# A minibinder at the tryptophan face of hyaluronan synthase

A tryptophan, with its broad indole ring, marks this site on a bacterial hyaluronan synthase, the enzyme that builds the polysaccharide hyaluronan. All structures and binding changes here were computed by a structure prediction model; none was measured.

Target: MGTDPLVSVVIPSYNHEKYIESAISSVLNQTYKNLELIVIDDGSQDRSLELIRQFKDPRLQVHAQENAGAHATINRGLEMAQGDFLTVLNSDDLYEPERLEICLKRFADNPDLGLVSSWINVIGSEGNLLGVKQGWENMQPWDLGDPDRSFRKTGSFSLNLLSSNYVATTSNMLWTRAVYQAVGGMRDLRFVHDWDYLLRVASQFPCEQVEQPLMRYRIHDSNTIHSNYDWMMFEICWVITANLNRFFGSQLFNKEELSAEITDLDMLYESINFQGNEKLVWLIQNYLTHLTQQGHPSPEEELIHNKTLREFFISKVKKPVEDQAPSRPPVLHRLHSHLKKVKQRMF

Starting binder: MLKKLVKEFLKDNQRFTPEETAELVERFREALKEEKPKAYEAFEEIVEEFREKGDLSEEDILFLAALMITAYLLFEDEDFDDIDFDFD

Co-folded model of the target and the binder:
Amino acid sequence: MGTDPLVSVVIPSYNHEKYIESAISSVLNQTYKNLELIVIDDGSQDRSLELIRQFKDPRLQVHAQENAGAHATINRGLEMAQGDFLTVLNSDDLYEPERLEICLKRFADNPDLGLVSSWINVIGSEGNLLGVKQGWENMQPWDLGDPDRSFRKTGSFSLNLLSSNYVATTSNMLWTRAVYQAVGGMRDLRFVHDWDYLLRVASQFPCEQVEQPLMRYRIHDSNTIHSNYDWMMFEICWVITANLNRFFGSQLFNKEELSAEITDLDMLYESINFQGNEKLVWLIQNYLTHLTQQGHPSPEEELIHNKTLREFFISKVKKPVEDQAPSRPPVLHRLHSHLKKVKQRMF
Amino acid sequence: MLKKLVKEFLKDNQRFTPEETAELVERFREALKEEKPKAYEAFEEIVEEFREKGDLSEEDILFLAALMITAYLLFEDEDFDDIDFDFD
């Protein structure tokens, strides 16, 4: 009937035989009962699919496919979903028992909300608690030492999201069908598909963070990012610039208010540690503007999908560290001073 | 002349038509040739590299080249004569 809305939970599963059973159990044992669970095995080569198929619950659907990647697997699950609410759980993460009940109450209390996230319990490979991520309150290492130079004091979901992906994972978002109908699915990104989705949602709908840990994020032997740093940093620079105009375009970057836009852009740059990649941000921002002005049908996606452009912009990424002893980077002081001189001469 | 054209690129270019953009880029190219010959050579090398790839329109290639030169003038070195571009 219509008294308890249906929640669709999508689990993209790939090579997590050690964790997938706990992930599935955490959904099926929720205090909120009116759910469907869609598990899509993305071509696992371990025992994941065998273990998934041992579950007997009428709310569970199991699908398998050849490996297509996280964003595609999530999107397939979202297309199958029938629920009034949509959410994703990665196959190595867990929900707390009351997550769905607590999150749905926030939507009941505020029908205009489009998306809810929560604080996160960080756990080790064995399930031991390592710490709690409290949204924008502990955004390390991207945090500035001076809170007056960041958006933390605003309490704004959107402004803090432009500074950091404090939601942290695809597993930590629950949204309405209306959001899905307006925004669609996740874009074809390797590292920031969740951050991009959050920014696109937050630009159109009110969003809220529950100040209670309602999921467990597992850390294990994953990610030496060294071989992929340049691609990841490109996507970080891209996700901010591609979404910036959704929040500031008509009001902050309007030609009649240029000085306000420069001030707000300076605040944004000061709140984000680009690790020396400010040139790349500037290049991407200006090229996206050019493509838009020329009437390109998909200017944001052109930078992602055109191999020549993507490889070009990736090639401009500066590496973060060569020097483990603290040293003053004179280049950064000259760069900052140069930008001030240019702004003074032009305005 | 080059400083004026850098100012044009730093303005909000949301109002430039394709024809206005092409004219701005051509003036930029000519100013580079007169004032910064090494930067002009780098501009032309960038243009030829992208033309060989075949994935971009001429207008996009020329704009990207102008944008690259402008970025190096703004971020890397205050001395325009020492621009060094490494293109793979």

The binder had 88 residues, so all higher numbers belong to the target. Its helix 4 lay across the tryptophan, W282, and reached toward Y287 and F312. Each design added swaps to the baseline, the best binder up to that point.

## Helix 4 and the surrounding loops

The first design, F63Y+L64R, changed binder residues that rested on Y287 and H290 (F63) and on Y287 and F312 (L64). Following these swaps, the binder was predicted to bind far more weakly. The model could not place it reliably. A charge between aromatic rings was a plausible cause, though the tyrosine was not tested alone.

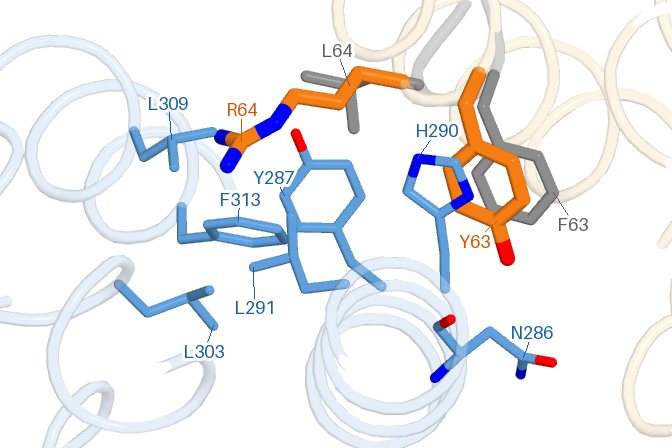
F63Y+L64R laid onto the earlier pose near Y287 and H290, with old side chains gray, new ones orange and target residues blue. These views use one predicted model apiece and draw its polar contacts as dashes; the description keeps to bonds found in a majority of the models.

L56F+L64A+Y72F altered the same leucine, along with L56, which sat on L309, and Y72, which grazed K279. The variant showed much poorer predicted binding and no dependable pose. Alanine may have left a gap beside Y287 and F312, but the other swaps could also have contributed.

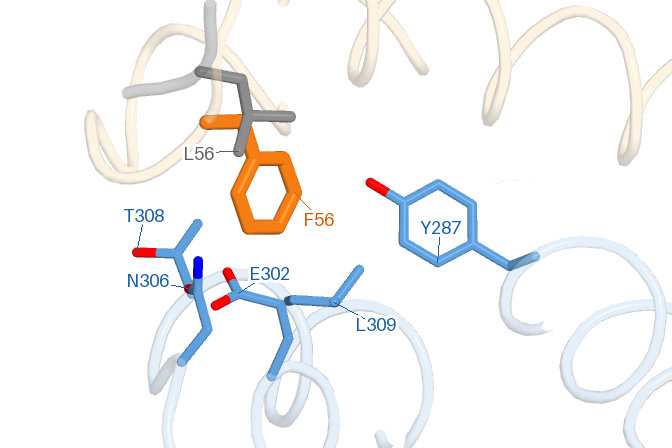
L56F near Y287, T308 and L309.

In Q14F+T21Q+G54D, Q14 had made a backbone hydrogen bond to Q293, T21 had brushed H290 and Q294, and G54 had no lasting contact. This mutant's computed binding was greatly diminished, and its placement was uncertain. Lost contacts offered little explanation; replacing glycine might have strained its loop.

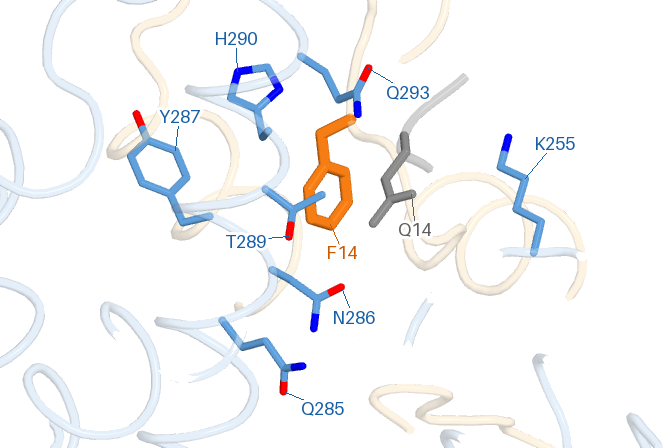
Q14F laid onto the earlier pose near N286, H290 and Q293.

F16D+L56R+E76R replaced a glancing contact with Q293 (F16), packing against L309 (L56) and a salt bridge to K279 (E76). Predicted engagement of the target waned sharply. R56 kept L309 and hydrogen-bonded to Y287, but D16 and R76 held no steady contact. Reversing the charge opposite K279 probably cost something. The starting binder remained the baseline.

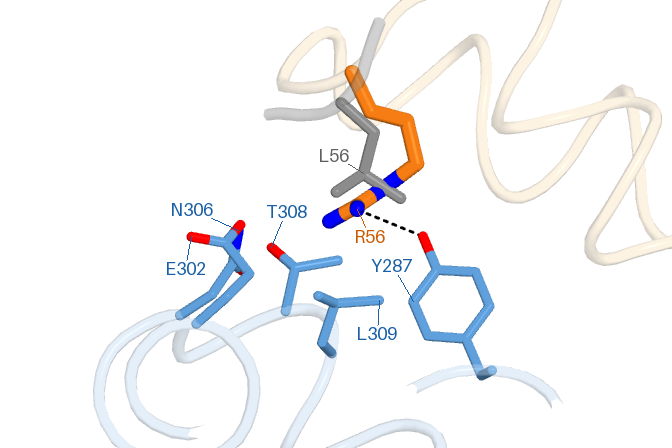
L56R near Y287 and L309.

## Around W282

Next came L10F+M68S. L10 had leaned on W282, and M68 on L283, F312 and K316. With these swaps, the binder was expected to bind more strongly, and it became the baseline.

F10 reached both W282 and N286, while S68 only skimmed the methionine's former partners. The binder shifted: F75 gained E278 and lost L335, and F87 settled against K341. The larger ring may have covered W282 better, or the smaller serine may have allowed the shift; the two could not be separated.

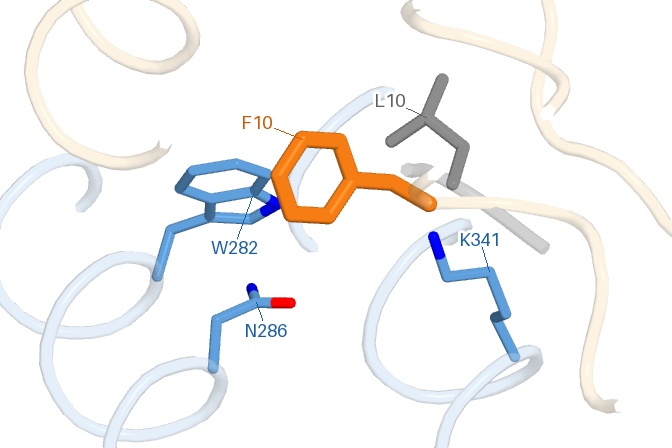
L10F near W282 and N286, with the old binder laid onto the new pose.

L67V+D84S shortened L67, which spanned W282, L283, N286 and Y287, and replaced D84, which lightly met H333 and S337. The variant showed essentially unchanged predicted binding and was not kept. V67 lost Y287, and S84 had no stable partner. As the pose moved, the binder gained packing on L309 and F312 but lost some on L283, V331 and K341, perhaps an even trade.

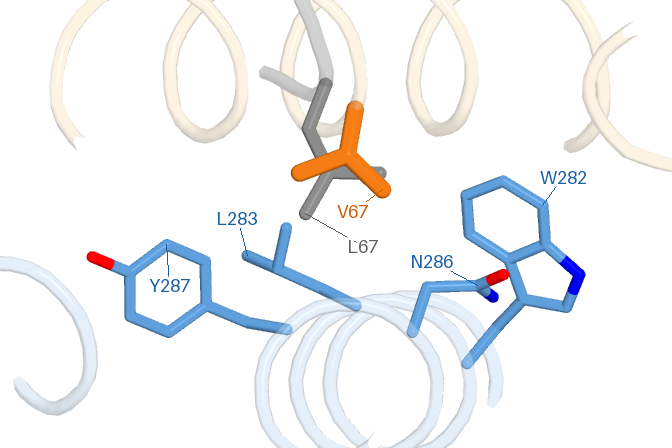
L67V near W282, L283, N286 and Y287.

In P18R+F75K+F87E, P18 had grazed Q294, F75 had covered E278, K279, W282 and V331, and F87 had lain against K340, K341 and Q344. The mutant's modelled binding was diminished. R18 still only grazed Q294, E87 found no steady partner, and K75 sat near the like-charged K318. The pose shifted and the E76–K279 salt bridge broke. Exchanging aromatic packing for charges probably hurt, even on this lysine-rich surface.

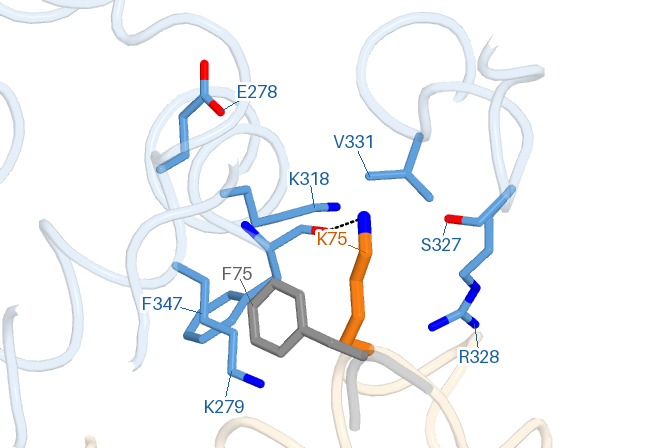
F75K near E278, K279 and K318.

## The patch at Y287 and F312

L64I+F80L changed the leucine on Y287 and F312 and a tail residue, F80, whose backbone hydrogen-bonded to R334. Engagement by this variant waned in the prediction. I64 added F313, but L80 lost its hold, the binder moved and F87 left K341. Either isoleucine's different branching or the loosened tail could have been responsible.

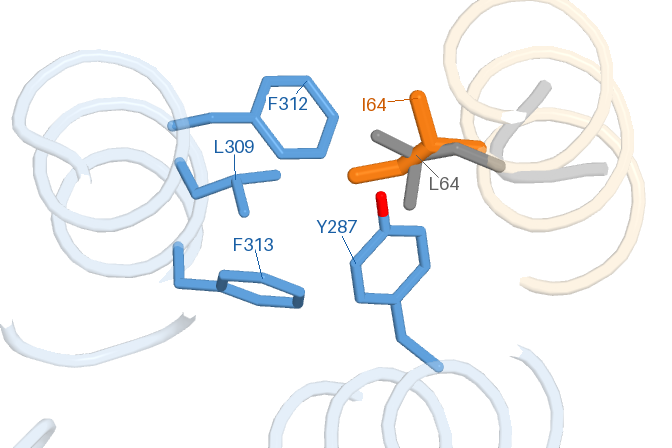
L64I near Y287, F312 and F313.

L64F+D86S put a ring at that same leucine position and replaced D86, which hydrogen-bonded to S337. Following these swaps, the binder was predicted to bind more weakly, leaving L10F+M68S as the baseline. F64 touched Y287, L309, F312 and F313, while S86 merely brushed K341. Again the pose shifted and F87 lost K341. A side chain that touched more of the target may still have seated the helix less well.

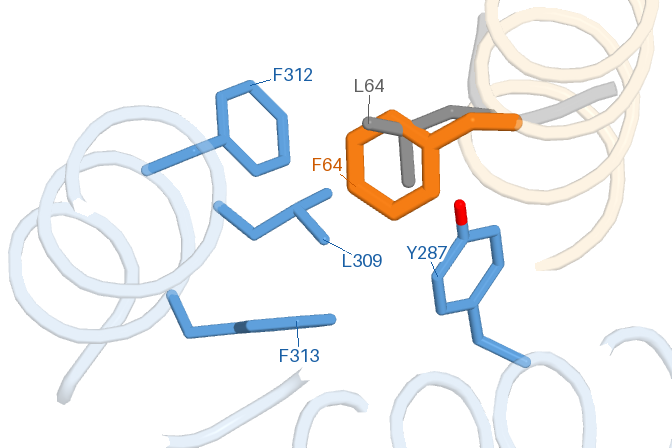
L64F near Y287, L309, F312 and F313.

## The two ends of the interface

K53Y+F75W changed K53, which lay against T308, and enlarged the ring covering E278, K279, W282 and V331. The variant showed about the same computed binding and was set aside. W75 kept those partners, Y53 retained T308 and added a backbone hydrogen bond to it, and I46 and F50 gained packing on F312 and L309, respectively. Position 75 apparently had room for a larger aromatic, with no clear benefit.

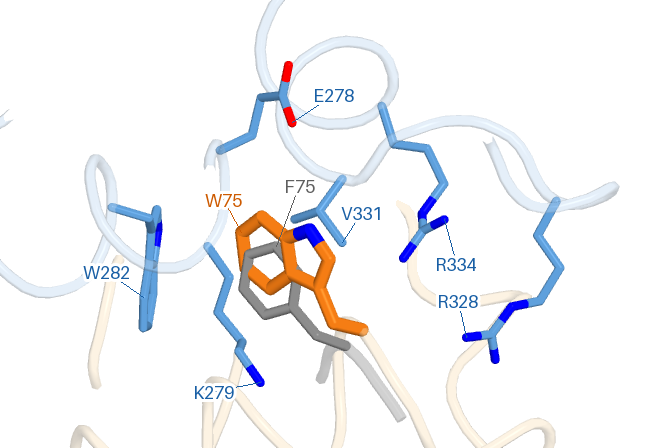
F75W near E278, K279, W282 and V331.

In F50L+D55G+E59Q, F50 had rested on T308 and F312, D55 had hydrogen-bonded to T308, and E59 had no regular contact. This mutant's predicted binding was enhanced, and it became the baseline.

L50 kept F312, the G55 backbone hydrogen-bonded to N306, and Q59 brushed Q294. Elsewhere, I46 packed against F312, K53 formed a salt bridge with E311, and Q14 regained its backbone bond to Q293. A smaller side chain and a more pliable loop may have let this edge fit better, though no single swap could be credited.

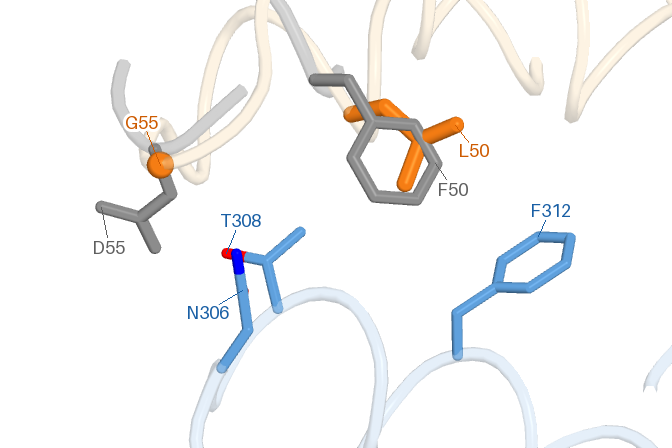
F50L+D55G near N306, T308 and F312.

## The middle of helix 4 and the outer loops

Q14N+L64E+D88A involved Q14, with its backbone bond to Q293, L64, now against Y287, F312 and F313, and D88, which had no stable contact. Predicted engagement waned drastically, with no trustworthy pose. Burying a carboxylate among aromatic rings would be costly, making L64E the likeliest cause.

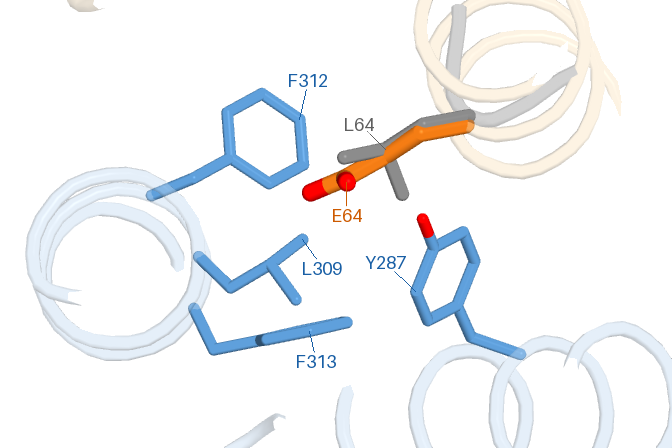
L64E laid onto the earlier pose near Y287, F312 and F313.

L64H+L67K+L73V changed L64 on those same rings, L67 on W282, L283, N286 and Y287, and L73, which had no steady partner. After these swaps, the binder was expected to bind far more weakly, and the model could not settle on a placement. Polar side chains at 64 and 67 probably disrupted the helix's nonpolar face.

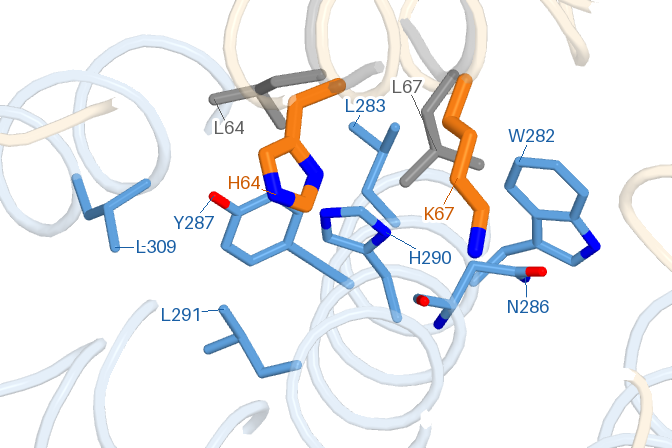
L64H+L67K laid onto the earlier pose near W282, L283 and Y287.

F63V+L67I reduced the ring on Y287 and H290 and reshaped the leucine spanning W282, L283, N286 and Y287. The variant showed roughly unchanged predicted binding and was not adopted. I67 kept all of leucine's partners, V63 kept only H290, and D81 lost a backbone bond to R334. Both positions seemed to tolerate other nonpolar shapes.

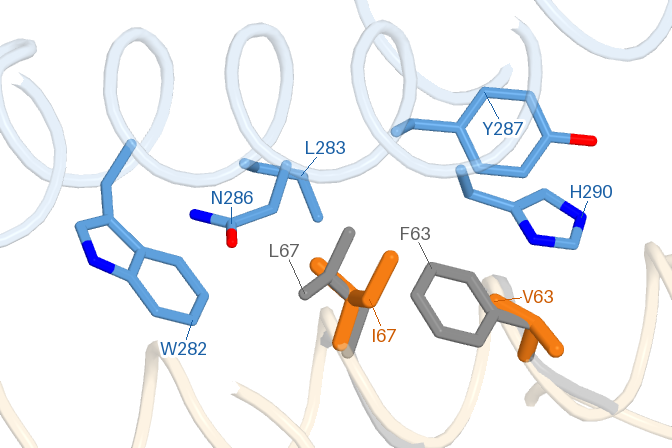
F63V+L67I near W282, Y287 and H290.

K11L+D86S replaced K11, which had no lasting contact, and D86, by now only grazing K341. The mutant's computed binding was about preserved, and the baseline stayed. L11 skimmed W282, K341 and R345, while S86 had no steady partner. F10 lost N286, and the backbone bonds from Q14 to Q293 and D81 to R334 disappeared. Tolerance of D86S here hinted that L64F had caused the earlier decline, although the baseline and accompanying swap differed.

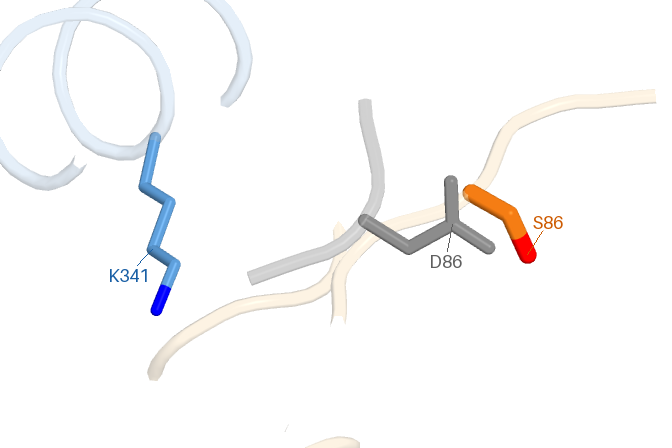
D86S near K341.

## What the target wants

The best design carried L10F+M68S and F50L+D55G+E59Q. It had a confidently modelled interface and far better predicted binding than the start.

Final binder: MLKKLVKEFFKDNQRFTPEETAELVERFREALKEEKPKAYEAFEEIVEELREKGGLSEQDILFLAALSITAYLLFEDEDFDDIDFDFD

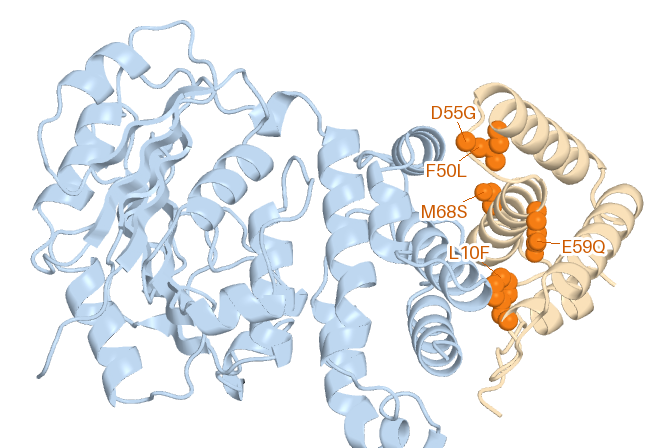
The final complex, with the target pale blue, the binder pale orange and side chains that differ from the start as orange spheres.

The predictions favored a nonpolar face along helix 4. The binder's L67, T70, A71, L74 and F75 covered W282, joined by F10 from helix 1. Position 67 accepted leucine, isoleucine or valine, position 63 phenylalanine or valine, and position 75 either phenylalanine or tryptophan. Leucine was favored at 64, against Y287, F312 and F313: every design replacing it fared worse, though each also carried other swaps.

At the edges, the preferred design had I46 and L50 on F312, glycines at 54 and 55 bonding through their backbones to T308 and N306, and a hydrogen bond from D60 to H290. Its salt bridges paired K53 with E311, E76 with K279, and D81 with R328 and R334.

The predictions argued against charges at 64, 67 and 75, against reversing the charge at 76, and against assuming that extra contacts improve the fit.